The target is the small ribosomal subunit protein eS24 from Euryarchaeota, which may be shown here as only one domain.

Target sequence: MEFEITSDTRNELLGRRELRFILTYDGATPSRKEIRGKLCALNNINENLVVLDSLRTGYGRMQLDGFMRIYDTEEGRQRTERSYLLNRGEPKKEEEEA

Starting antibody, heavy and light variable domains, each numbered sequentially along its own chain: VH: QVQLVQSGAEVKKPGSSVKVSCKASGGSISSYPVSWVRQAPGQGLEWMGWIVPRLGRTNYAQKFQGRVIITADESSNTAYMELNSLKSEDTAVYYCAKNKNLIINVDTGHIGLIFDIWGQGTMVTVSS VL: DIVLTQTPLSLPVSLGDQASISCRSSQSLLGGYFKNYLHWYLQKPGQSPKLLIYKVSNRFSGVPDRFSGSGSGTDFTLKISRVEAEDLGVYFCSQNSHSDTVTFGAGTKLELK

Backbone model:
């Protein structure tokens, strides 16, 4: 599985870094959680500050186009992002929340 | 459009060191591998090493391991190559080259290397 | 290290000719971390190298469609359908399929007869 980062820009107004990438993969399509975790680990990014917004089949199949946003602070992340994007790819825990 | 501008030609004595700069404009180099490639007069291309500035990762060709130091300063958008213990065989044009994109094999962490933008070259002459 | 062998080392042509340049790898470029990461550069006299073709067959932005690349594994070819004066210079193949390190071919000089 291969990541190609095609755009890496800073949005100073929103206090975030914006990554666009292409993922080329073999076999089964990777999960959003797997993609987010691996991209963050390989790029030394704190996953807690991240929202993975979109994944689209960009080349037909075996390739995804992605957009990931990396915030300076968790407060900025929560203030700016819609709640469903904050929780996408996480286990359901609403009724068991501590 | 990204452009790479290198420091000027240098004449050095054997045993000394040289540090060549490579300043980017029109875009940041922080997220891309930057390589150094040299070409002796009348000869082919020889890859020396790369840096990914934001990751602080480097890799060097074995021939230069222990003599070459590649660094970057993100605030000035500049990469550097320092070659120590110079010999007459180190007389060459030294190029910096930017990778097209950051390409990572997810399973191994290895970097794909495709040089889309090159500096103008820096002539380094080593003579006694 | 993987060795790239380019043939011919010198290729005299007339303008308008077809030209074909070979790059052969000492190991298959399918067995590495990056499958078929074989690229072509052109260095015109007095200039820095410029990217022409990446990953065997992908033309870089602004490269005319008279340039084409093909091959897989160990044998790769760059073709120029109709040579123009601006195409003269030295062509280098490169690879990094098996490691984070790059090797170049020795170059092929495309020159007028």
């Amino acid at each position: 599985m291969e990541f190609e980062i095609t755009s890496d820009t800073r949005n100073e107004l929103l206090g975030r870094r914006e990554l666009r990438f292409i993922l080329t993969y073999d076999g089964a399509t990777p999960s959003r959680k797997e993609i987010r975790g691996k991209l963050c680990a390989l790029n030394n990014i704190n996953e807690n500050l991240v929202v993975l917004d979109s994944l689209r089949t960009g080349y037909g199949r075996m390739q995804l186009d992605g957009f990931m946003r990396i915030y300076d602070t968790e407060e900025g992340r929560q203030r700016t992002e819609r709640s469903y994007l904050l929780n996408r790819g996480e286990p359901k825990k609403e009724e068991e929340e501590a | 459009q990204v452009q790479l501008v290198q420091s000027g030609a240098e004449v050095k004595k054997p045993g000394s060191s040289v540090k060549v700069s490579c300043k980017a404009s029109g875009g940041s180099i922080s997220s891309y591998p930057v390589s150094w490639v040299r070409q002796a007069p009348g000869q082919g291309l020889e890859w020396m090493g790369w840096i990914v500035p934001r990751l602080g990762r480097t890799n060097y060709a074995q021939k230069f391991q222990g003599r070459v130091i590649i660094t970057a300063d993100e605030s000035s958008n500049t990469a550097y190559m320092e070659l120590n213990s110079l010999k007459s065989e180190d007389t060459a044009v030294y190029y910096c080259a930017k990778n097209k994109n950051l390409i990572i094999n997810v399973d191994t962490g290895h970097i794909g290397l495709i040089f889309d933008i090159w500096g103008q070259g820096t002539m380094v002459t080593v003579s006694s | 290290d993987i060795v790239l062998t380019q043939t011919p080392l010198s290729l005299p042509v007339s303008l308008g000719d077809q030209a074909s340049i070979s790059c052969r790898s000492s190991q298959s470029l399918l067995g590495g971390y990056f499958k078929n990461y074989l690229h072509w550069y052109l260095q015109k006299p007095g200039q820095s190298p410029k990217l022409l073709i990446y990953k065997v067959s992908n033309r870089f932005s602004g490269v005319p469609d008279r340039f084409s690349g093909s091959g897989s594994g160990t044998d790769f070819t760059l073709k120029i359908s109709r040579v123009e004066a601006e195409d003269l210079g030295v062509y280098f193949c490169s690879q990094n399929s098996h490691s984070d390190t790059v090797t170049f071919g020795a170059g092929t000089k495309l020159e007028l007869k």

Every structure and every verdict on binding below was computed from predicted models; nothing was measured.

The first mutant carried heavy Val106Leu, in CDR-H3, and it ranked level with the starting design, which therefore stayed the parent; only a mutant that ranked higher would replace it. Val106 paired its backbone with the backbone of target Met1 and lay against Met1, Phe3, Lys38 and Leu42. Leu106 kept all of this and also reached target Leu39. Both side chains are hydrophobic and similar in size, which probably explains why so little changed.

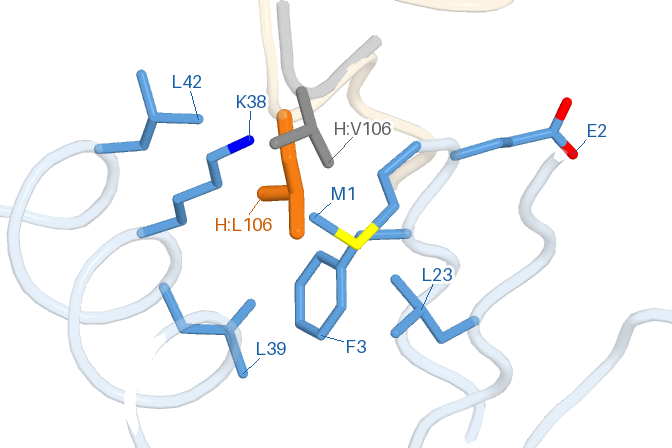
Heavy Val106Leu beside target Met1, Phe3, Lys38, Leu39 and Leu42, with the old side chain in gray, the new one in orange and the target's residues in blue. Here and below, any dashes link polar atoms that lie close in one sampled model; the text counts only contacts that most of the models share.

Heavy Asn101His + Leu102Gln, neighbors in CDR-H3, made a mutant with no real predicted change, and the parent stayed. His101 kept Asn101's hydrogen bond to target Glu4 and its contacts with Glu4 and Ile5, and added Thr6. Gln102 kept the backbone pairing with target Ile5 and gained a hydrogen bond to Asn43. Elsewhere, heavy Ser31 gained a hydrogen bond to target Arg17, while heavy Lys100 lost its salt bridge with Glu4. The gains and the loss may have roughly cancelled.

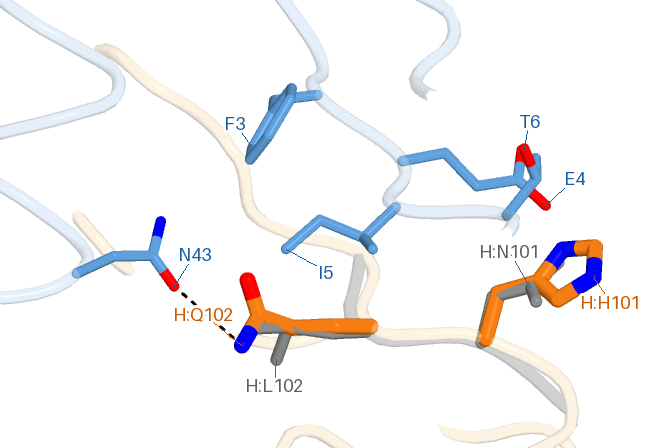
Heavy Asn101His + Leu102Gln beside target Glu4, Ile5, Thr6 and Asn43.

Heavy Leu102Arg + Gly109Pro, both in CDR-H3, was predicted to weaken binding severely, so the parent was kept. In the parent, Leu102 joined its backbone to that of target Ile5 and rested its side chain on the same residue, while Gly109 had no steady contact with the target. The mutant could not be placed reliably, so its new contacts cannot be read. A charged arginine is a poor substitute for leucine against hydrophobic Ile5, which may be part of the trouble, but the proline was never tested apart from it.

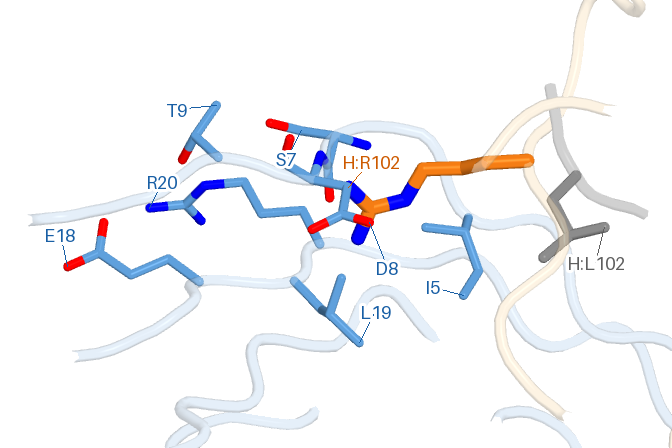
Heavy Leu102Arg, laid onto the earlier design's pose, near target Ile5, Ser7, Asp8, Thr9 and Glu18.

Next came heavy Ile103Arg + light Tyr37Phe, in CDR-H3 and CDR-L1, and this mutant scored far below the parent, which stayed in place. Ile103 had lain against target Glu2 and Glu4; Arg103 formed salt bridges with both. Light Tyr37 had hydrogen-bonded to Glu2, whereas Phe37 held no steady contact. Heavy Ile104 gained contact with target Phe3, but heavy Lys100 lost its salt bridge with Glu4 and heavy Asn101 lost its contact with Ile5. The new charge pairs evidently did not pay for the mutant's losses, though the two edits cannot be separated.

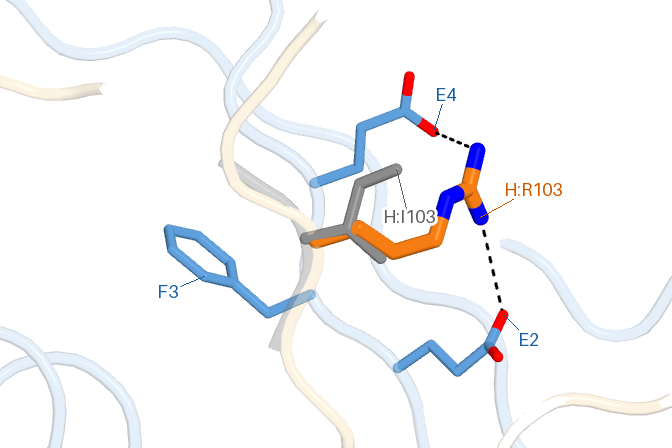
Heavy Ile103Arg beside target Glu2, Phe3 and Glu4.

A large predicted loss followed from heavy Ile104Pro + Asn105Ser in CDR-H3, and neither edit was kept. Ile104 had paired its backbone with that of target Phe3 while its side chain sat on Leu42; Asn105 only grazed Met1. No dependable pose emerged for the mutant. Proline has no backbone hydrogen to donate and restricts the loop, so it was probably a bad fit for a position that relies on backbone pairing. What the serine contributed is unknown.

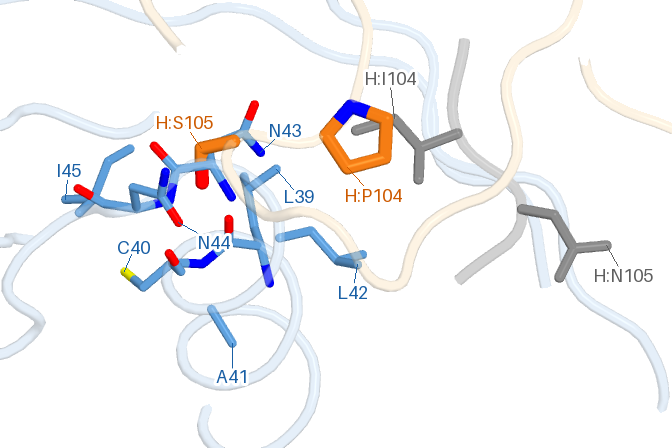
Heavy Ile104Pro + Asn105Ser, laid onto the earlier design's pose, near target Leu39, Ala41, Leu42, Asn43 and Asn44.

Heavy Asn101Lys + Leu102Trp, again in CDR-H3, ranked far lower than the parent and was dropped. The parent's Asn101 hydrogen-bonded to target Glu4 and touched Ile5, and Leu102 held Ile5 through both backbone and side chain. The model gave no trustworthy position for either replacement. Lysine's charge could in principle have suited Glu4, so the bulk of tryptophan may be the likelier problem, but the pair was tested only together.

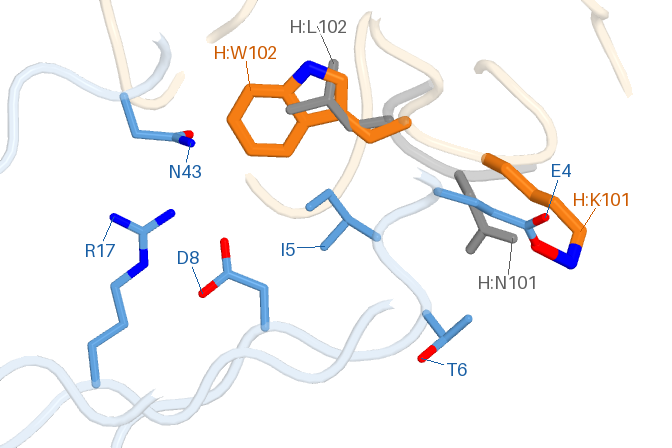
Heavy Asn101Lys + Leu102Trp near target Glu4, Ile5, Thr6, Asp8 and Asn43.

Heavy Gly109Arg, a lone edit in CDR-H3, was predicted to strengthen binding, and the mutant became the new parent. Gly109 had made no steady contact with the target; Arg109 lay against Leu42. The change cost heavy Asp107 its hydrogen bond to the backbone of Met1. Arginine has a long side chain, part of it hydrocarbon, and that probably let it cover Leu42 where glycine had nothing to offer.

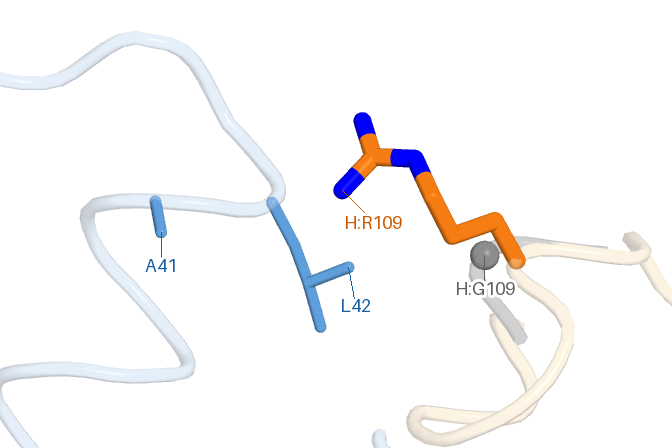
Heavy Gly109Arg beside target Ala41 and Leu42.

On this Arg109 parent, heavy Leu102Lys + light Phe34Tyr gave a mutant that scored far below it, and the parent was unchanged. Leu102 was still joined to target Ile5 by backbone and side chain, and Phe34, in CDR-L1, rested on Glu2. Neither new residue could be placed with confidence. As with arginine earlier, a charged side chain facing Ile5 is a plausible cause, yet the light-chain edit may have shared in the loss.

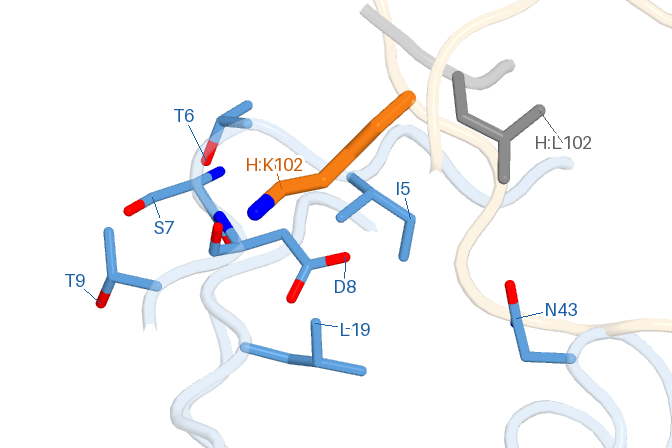
Heavy Leu102Lys, laid onto the earlier design's pose, near target Ile5, Thr6, Asp8, Leu19 and Asn43.

Heavy Tyr32His + Leu102Tyr, in CDR-H1 and CDR-H3, also brought a large predicted loss, and the parent stayed. Tyr102 kept the backbone pairing and the side-chain contact with target Ile5. Tyr32 had only brushed Asp8, and His32 made no steady contact at all. These small differences do not account for so big a drop, and the pair leaves open which edit was responsible.

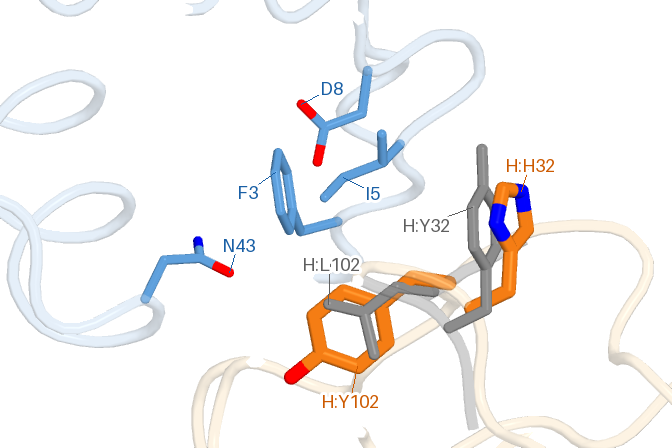
Heavy Tyr32His + Leu102Tyr near target Phe3, Ile5, Asp8 and Asn43.

With heavy Arg54Trp + Arg109Val, in CDR-H2 and CDR-H3, predicted binding weakened greatly, so both arginines remained in the parent. Arg54 had formed a salt bridge with target Asp8, despite lying close to the like-charged Arg17. Trp54 instead hydrogen-bonded to the backbone of Leu42 and touched Asn43. Val109 hardly met Leu42, which Arg109 had covered. Heavy Ser31 let go of Asp8, and heavy Leu55 of Asn43. There were gains too: heavy Asn101 bonded to the backbone of Ile5, and heavy Asp107 to the backbone of Met1 and, through a salt bridge, to Lys38. Tryptophan carries no charge to answer Asp8, which may have mattered most, though the two edits were not separated.

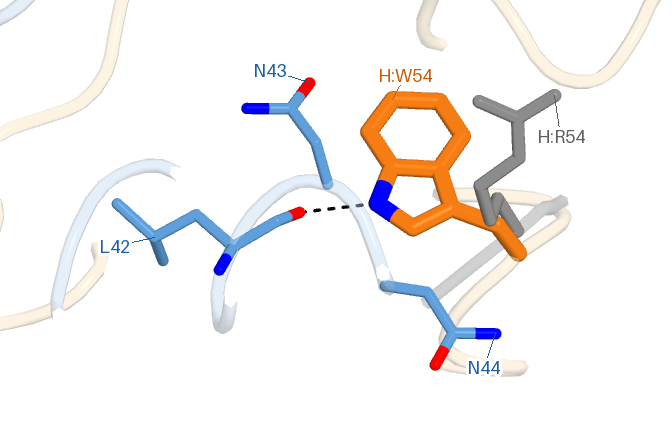
Heavy Arg54Trp, with the old binder laid onto the new pose, near target Leu42, Asn43 and Asn44.

Heavy Val106Ile + Arg109Glu, both in CDR-H3, ranked lower than the parent, by a plain margin rather than a huge one, and was set aside. Ile106 reproduced every listed contact of Val106. Glu109, by contrast, had no steady contact, so Arg109's cover of target Leu42 was gone. Heavy Asp107 regained its hydrogen bond to the backbone of Met1 and added a salt bridge with Lys38. The lost contact with Leu42 is the likelier reason for the drop, but isoleucine was not tested alone.

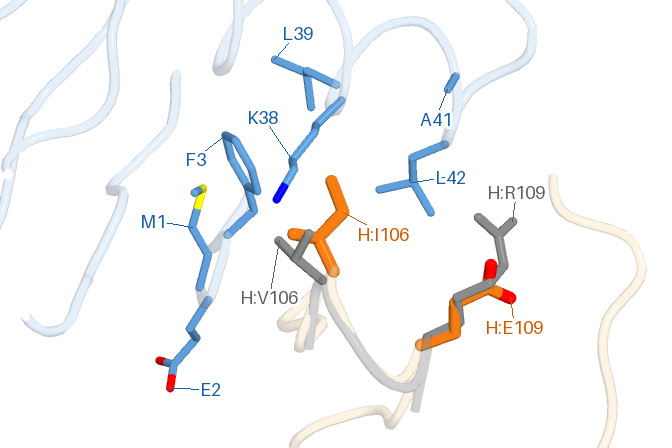
Heavy Val106Ile + Arg109Glu near target Met1, Phe3, Lys38, Ala41 and Leu42.

Light Tyr37Arg + Lys55Tyr, in CDR-L1 and CDR-L2, gave a predicted gain, and the mutant, which also kept heavy Arg109, became the parent. Tyr37 had hydrogen-bonded to target Glu2; Arg37 made a salt bridge with it. Lys55 had just touched Glu4, and Tyr55 just touched Glu2 and Glu4. The opposite charges of Arg37 and Glu2 offer a sensible explanation, but the pair does not show how much each edit gave.

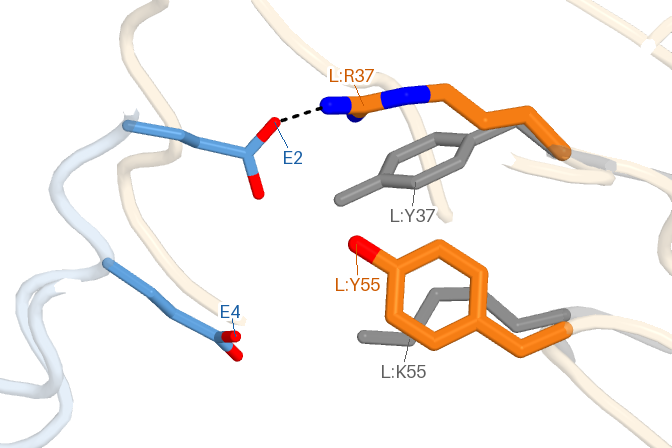
Light Tyr37Arg + Lys55Tyr beside target Glu2 and Glu4.

Heavy Asn105Leu, a single edit in CDR-H3, scored far below this new parent and was not kept. Asn105 had only slight contact with target Met1 and Glu2, and Leu105 could not be placed reliably. The contacts therefore do not explain the size of the loss. Swapping a polar side chain for a hydrophobic one may have disturbed the loop itself.

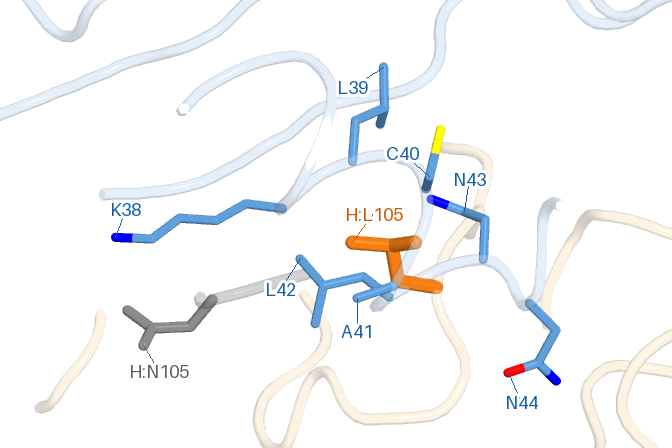
Heavy Asn105Leu, laid onto the earlier design's pose, near target Lys38, Leu39, Ala41, Leu42 and Asn43.

Heavy Tyr32His + light Tyr55Glu, in CDR-H1 and CDR-L2, left the predicted ranking about where it was, so the parent stood. Tyr32 had lightly touched target Ile5, Thr6 and Asp8, and Tyr55 had done the same with Glu2 and Glu4; neither replacement kept a steady contact. Heavy Leu55 gained contact with Asn44, while heavy Asn101 lost Thr6. Since the contacts given up were slight, a small effect is unsurprising.

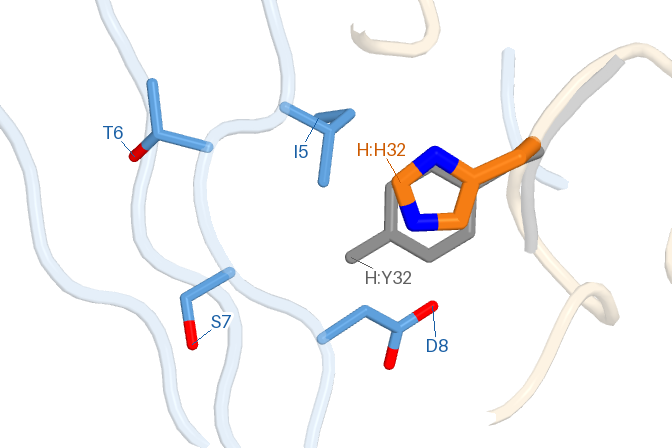
Heavy Tyr32His near target Ile5, Thr6, Ser7 and Asp8.

When heavy Leu55Ile + light Lys35Gly was tried, in CDR-H2 and CDR-L1, the mutant was predicted to bind far more weakly, and the parent did not change. Leu55 had rested on target Asn43; Lys35 had no steady contact. The mutant's pose was too uncertain to interpret. Isoleucine is as hydrophobic as leucine, so polarity does not explain the fall, and the glycine may have been involved.

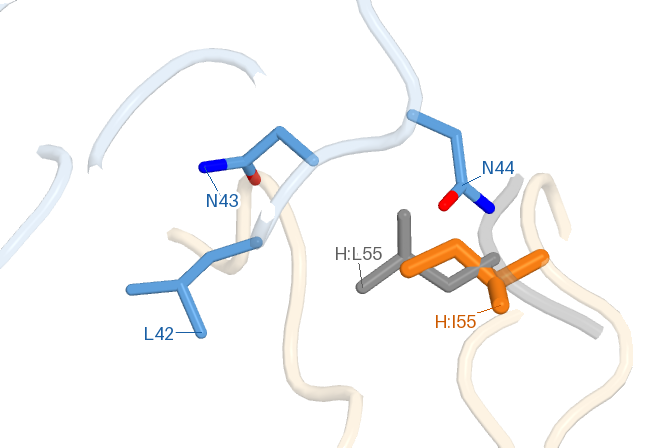
Heavy Leu55Ile, laid onto the earlier design's pose, near target Leu42, Asn43 and Asn44.

Light Tyr55Asn, alone in CDR-L2, ranked below the parent by a plain margin, so Tyr55 was retained. Tyr55's light touch on target Glu2 and Glu4 disappeared with Asn55. That cannot be the whole story, because glutamate had lost the same touch, alongside Tyr32His, with no clear penalty. The contacts leave the difference unexplained.

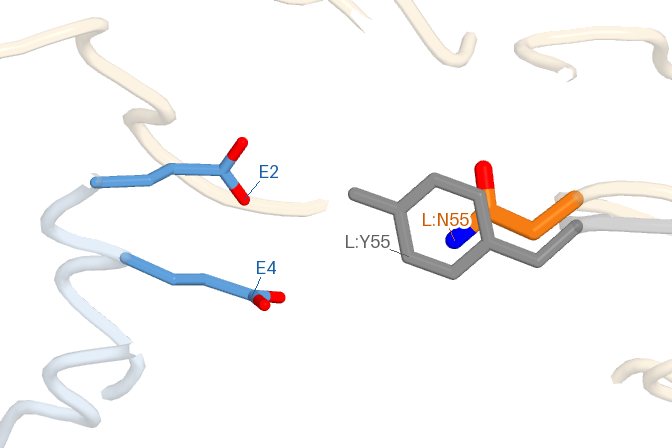
Light Tyr55Asn beside target Glu2 and Glu4.

Heavy Asn105Trp, another single edit in CDR-H3, brought a large predicted loss, and the parent kept its asparagine. Asn105 barely met target Met1 and Glu2, and the model offered no reliable position for Trp105. Like leucine before it, tryptophan is larger and more hydrophobic than asparagine, which may be what this spot would not accept.

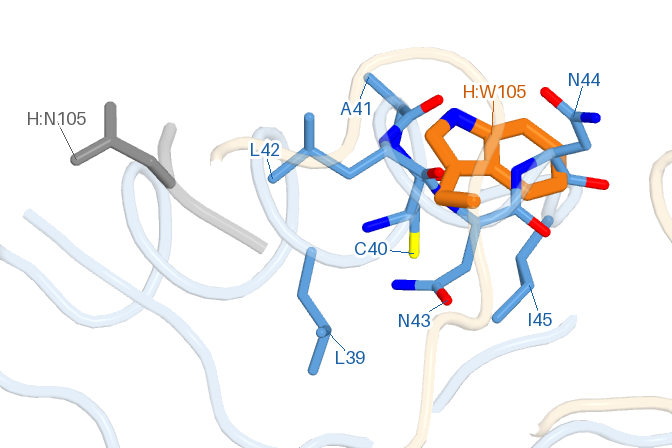
Heavy Asn105Trp, laid onto the earlier design's pose, near target Leu39, Ala41, Leu42, Asn43 and Asn44.

Heavy Leu55Met + Ile103Ser, in CDR-H2 and CDR-H3, ranked far lower than the parent, and neither edit was adopted. Leu55 had lain on target Asn43, and Ile103 on Glu2 and Glu4. The mutant had no dependable pose. Serine is small and polar, so it probably could not replace the cover that isoleucine gave, although methionine may have added to the loss.

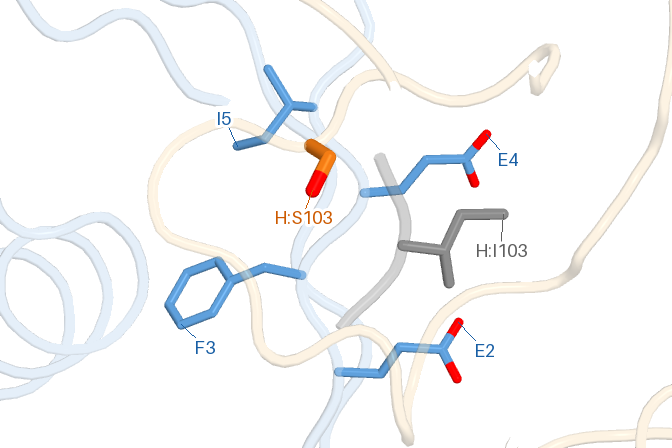
Heavy Ile103Ser, laid onto the earlier design's pose, near target Glu2, Phe3, Glu4 and Ile5.

The best design overall was thus the parent with heavy Gly109Arg, light Tyr37Arg and light Lys55Tyr, and it ranked far above the starting antibody in the predictions.

Best design, heavy and light variable domains: VH: QVQLVQSGAEVKKPGSSVKVSCKASGGSISSYPVSWVRQAPGQGLEWMGWIVPRLGRTNYAQKFQGRVIITADESSNTAYMELNSLKSEDTAVYYCAKNKNLIINVDTRHIGLIFDIWGQGTMVTVSS VL: DIVLTQTPLSLPVSLGDQASISCRSSQSLLGGYFKNRLHWYLQKPGQSPKLLIYYVSNRFSGVPDRFSGSGSGTDFTLKISRVEAEDLGVYFCSQNSHSDTVTFGAGTKLELK

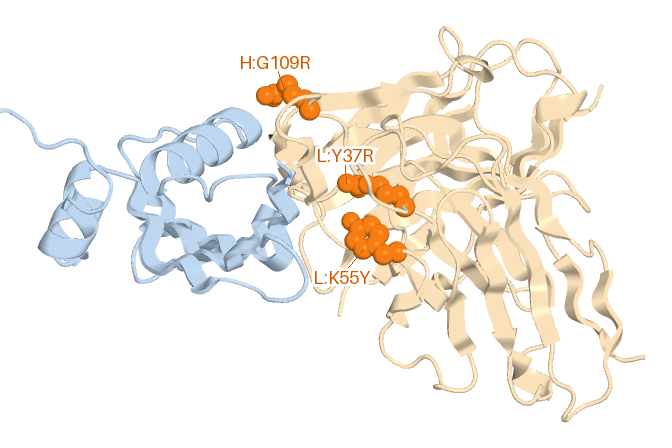
The whole final complex, with the target in pale blue, the binder in pale orange and the side chains that differ from the start as orange spheres.

The predictions favored a binder whose CDR-H3 ran along the target's Met1 to Thr6 edge. Heavy Leu102, Ile104 and Val106 paired their backbones with Ile5, Phe3 and Met1, and their side chains were mostly best left hydrophobic. At 102, glutamine was tolerated beside Asn101His, but every mutant with arginine, lysine, tryptophan or tyrosine there fell far behind, always with a second edit present. At 106, leucine was harmless. At 104, proline is best avoided. Ile103 also looked worth keeping, since the mutants with arginine or serine there did badly, again in pairs.

Charge helped where it met its opposite. Light Arg37 suited Glu2, and heavy Arg54 suited Asp8, although each was judged only in a paired edit. Heavy Arg109 was the clearest single gain, and it worked by covering Leu42; the mutants with proline, valine or glutamate there all ranked lower.

Some positions counted for more than their contacts suggested. Heavy Asn105 hardly touched the target, yet leucine and tryptophan were each heavily penalized on their own. Heavy Leu55 is prudent to keep, though its edits were never isolated. Light Tyr55 was preferred to asparagine, for reasons the contacts do not show. New contacts were also no guarantee: salt bridges from Arg103 to Glu2 and Glu4, or from Asp107 to Lys38, appeared in mutants that ranked lower overall.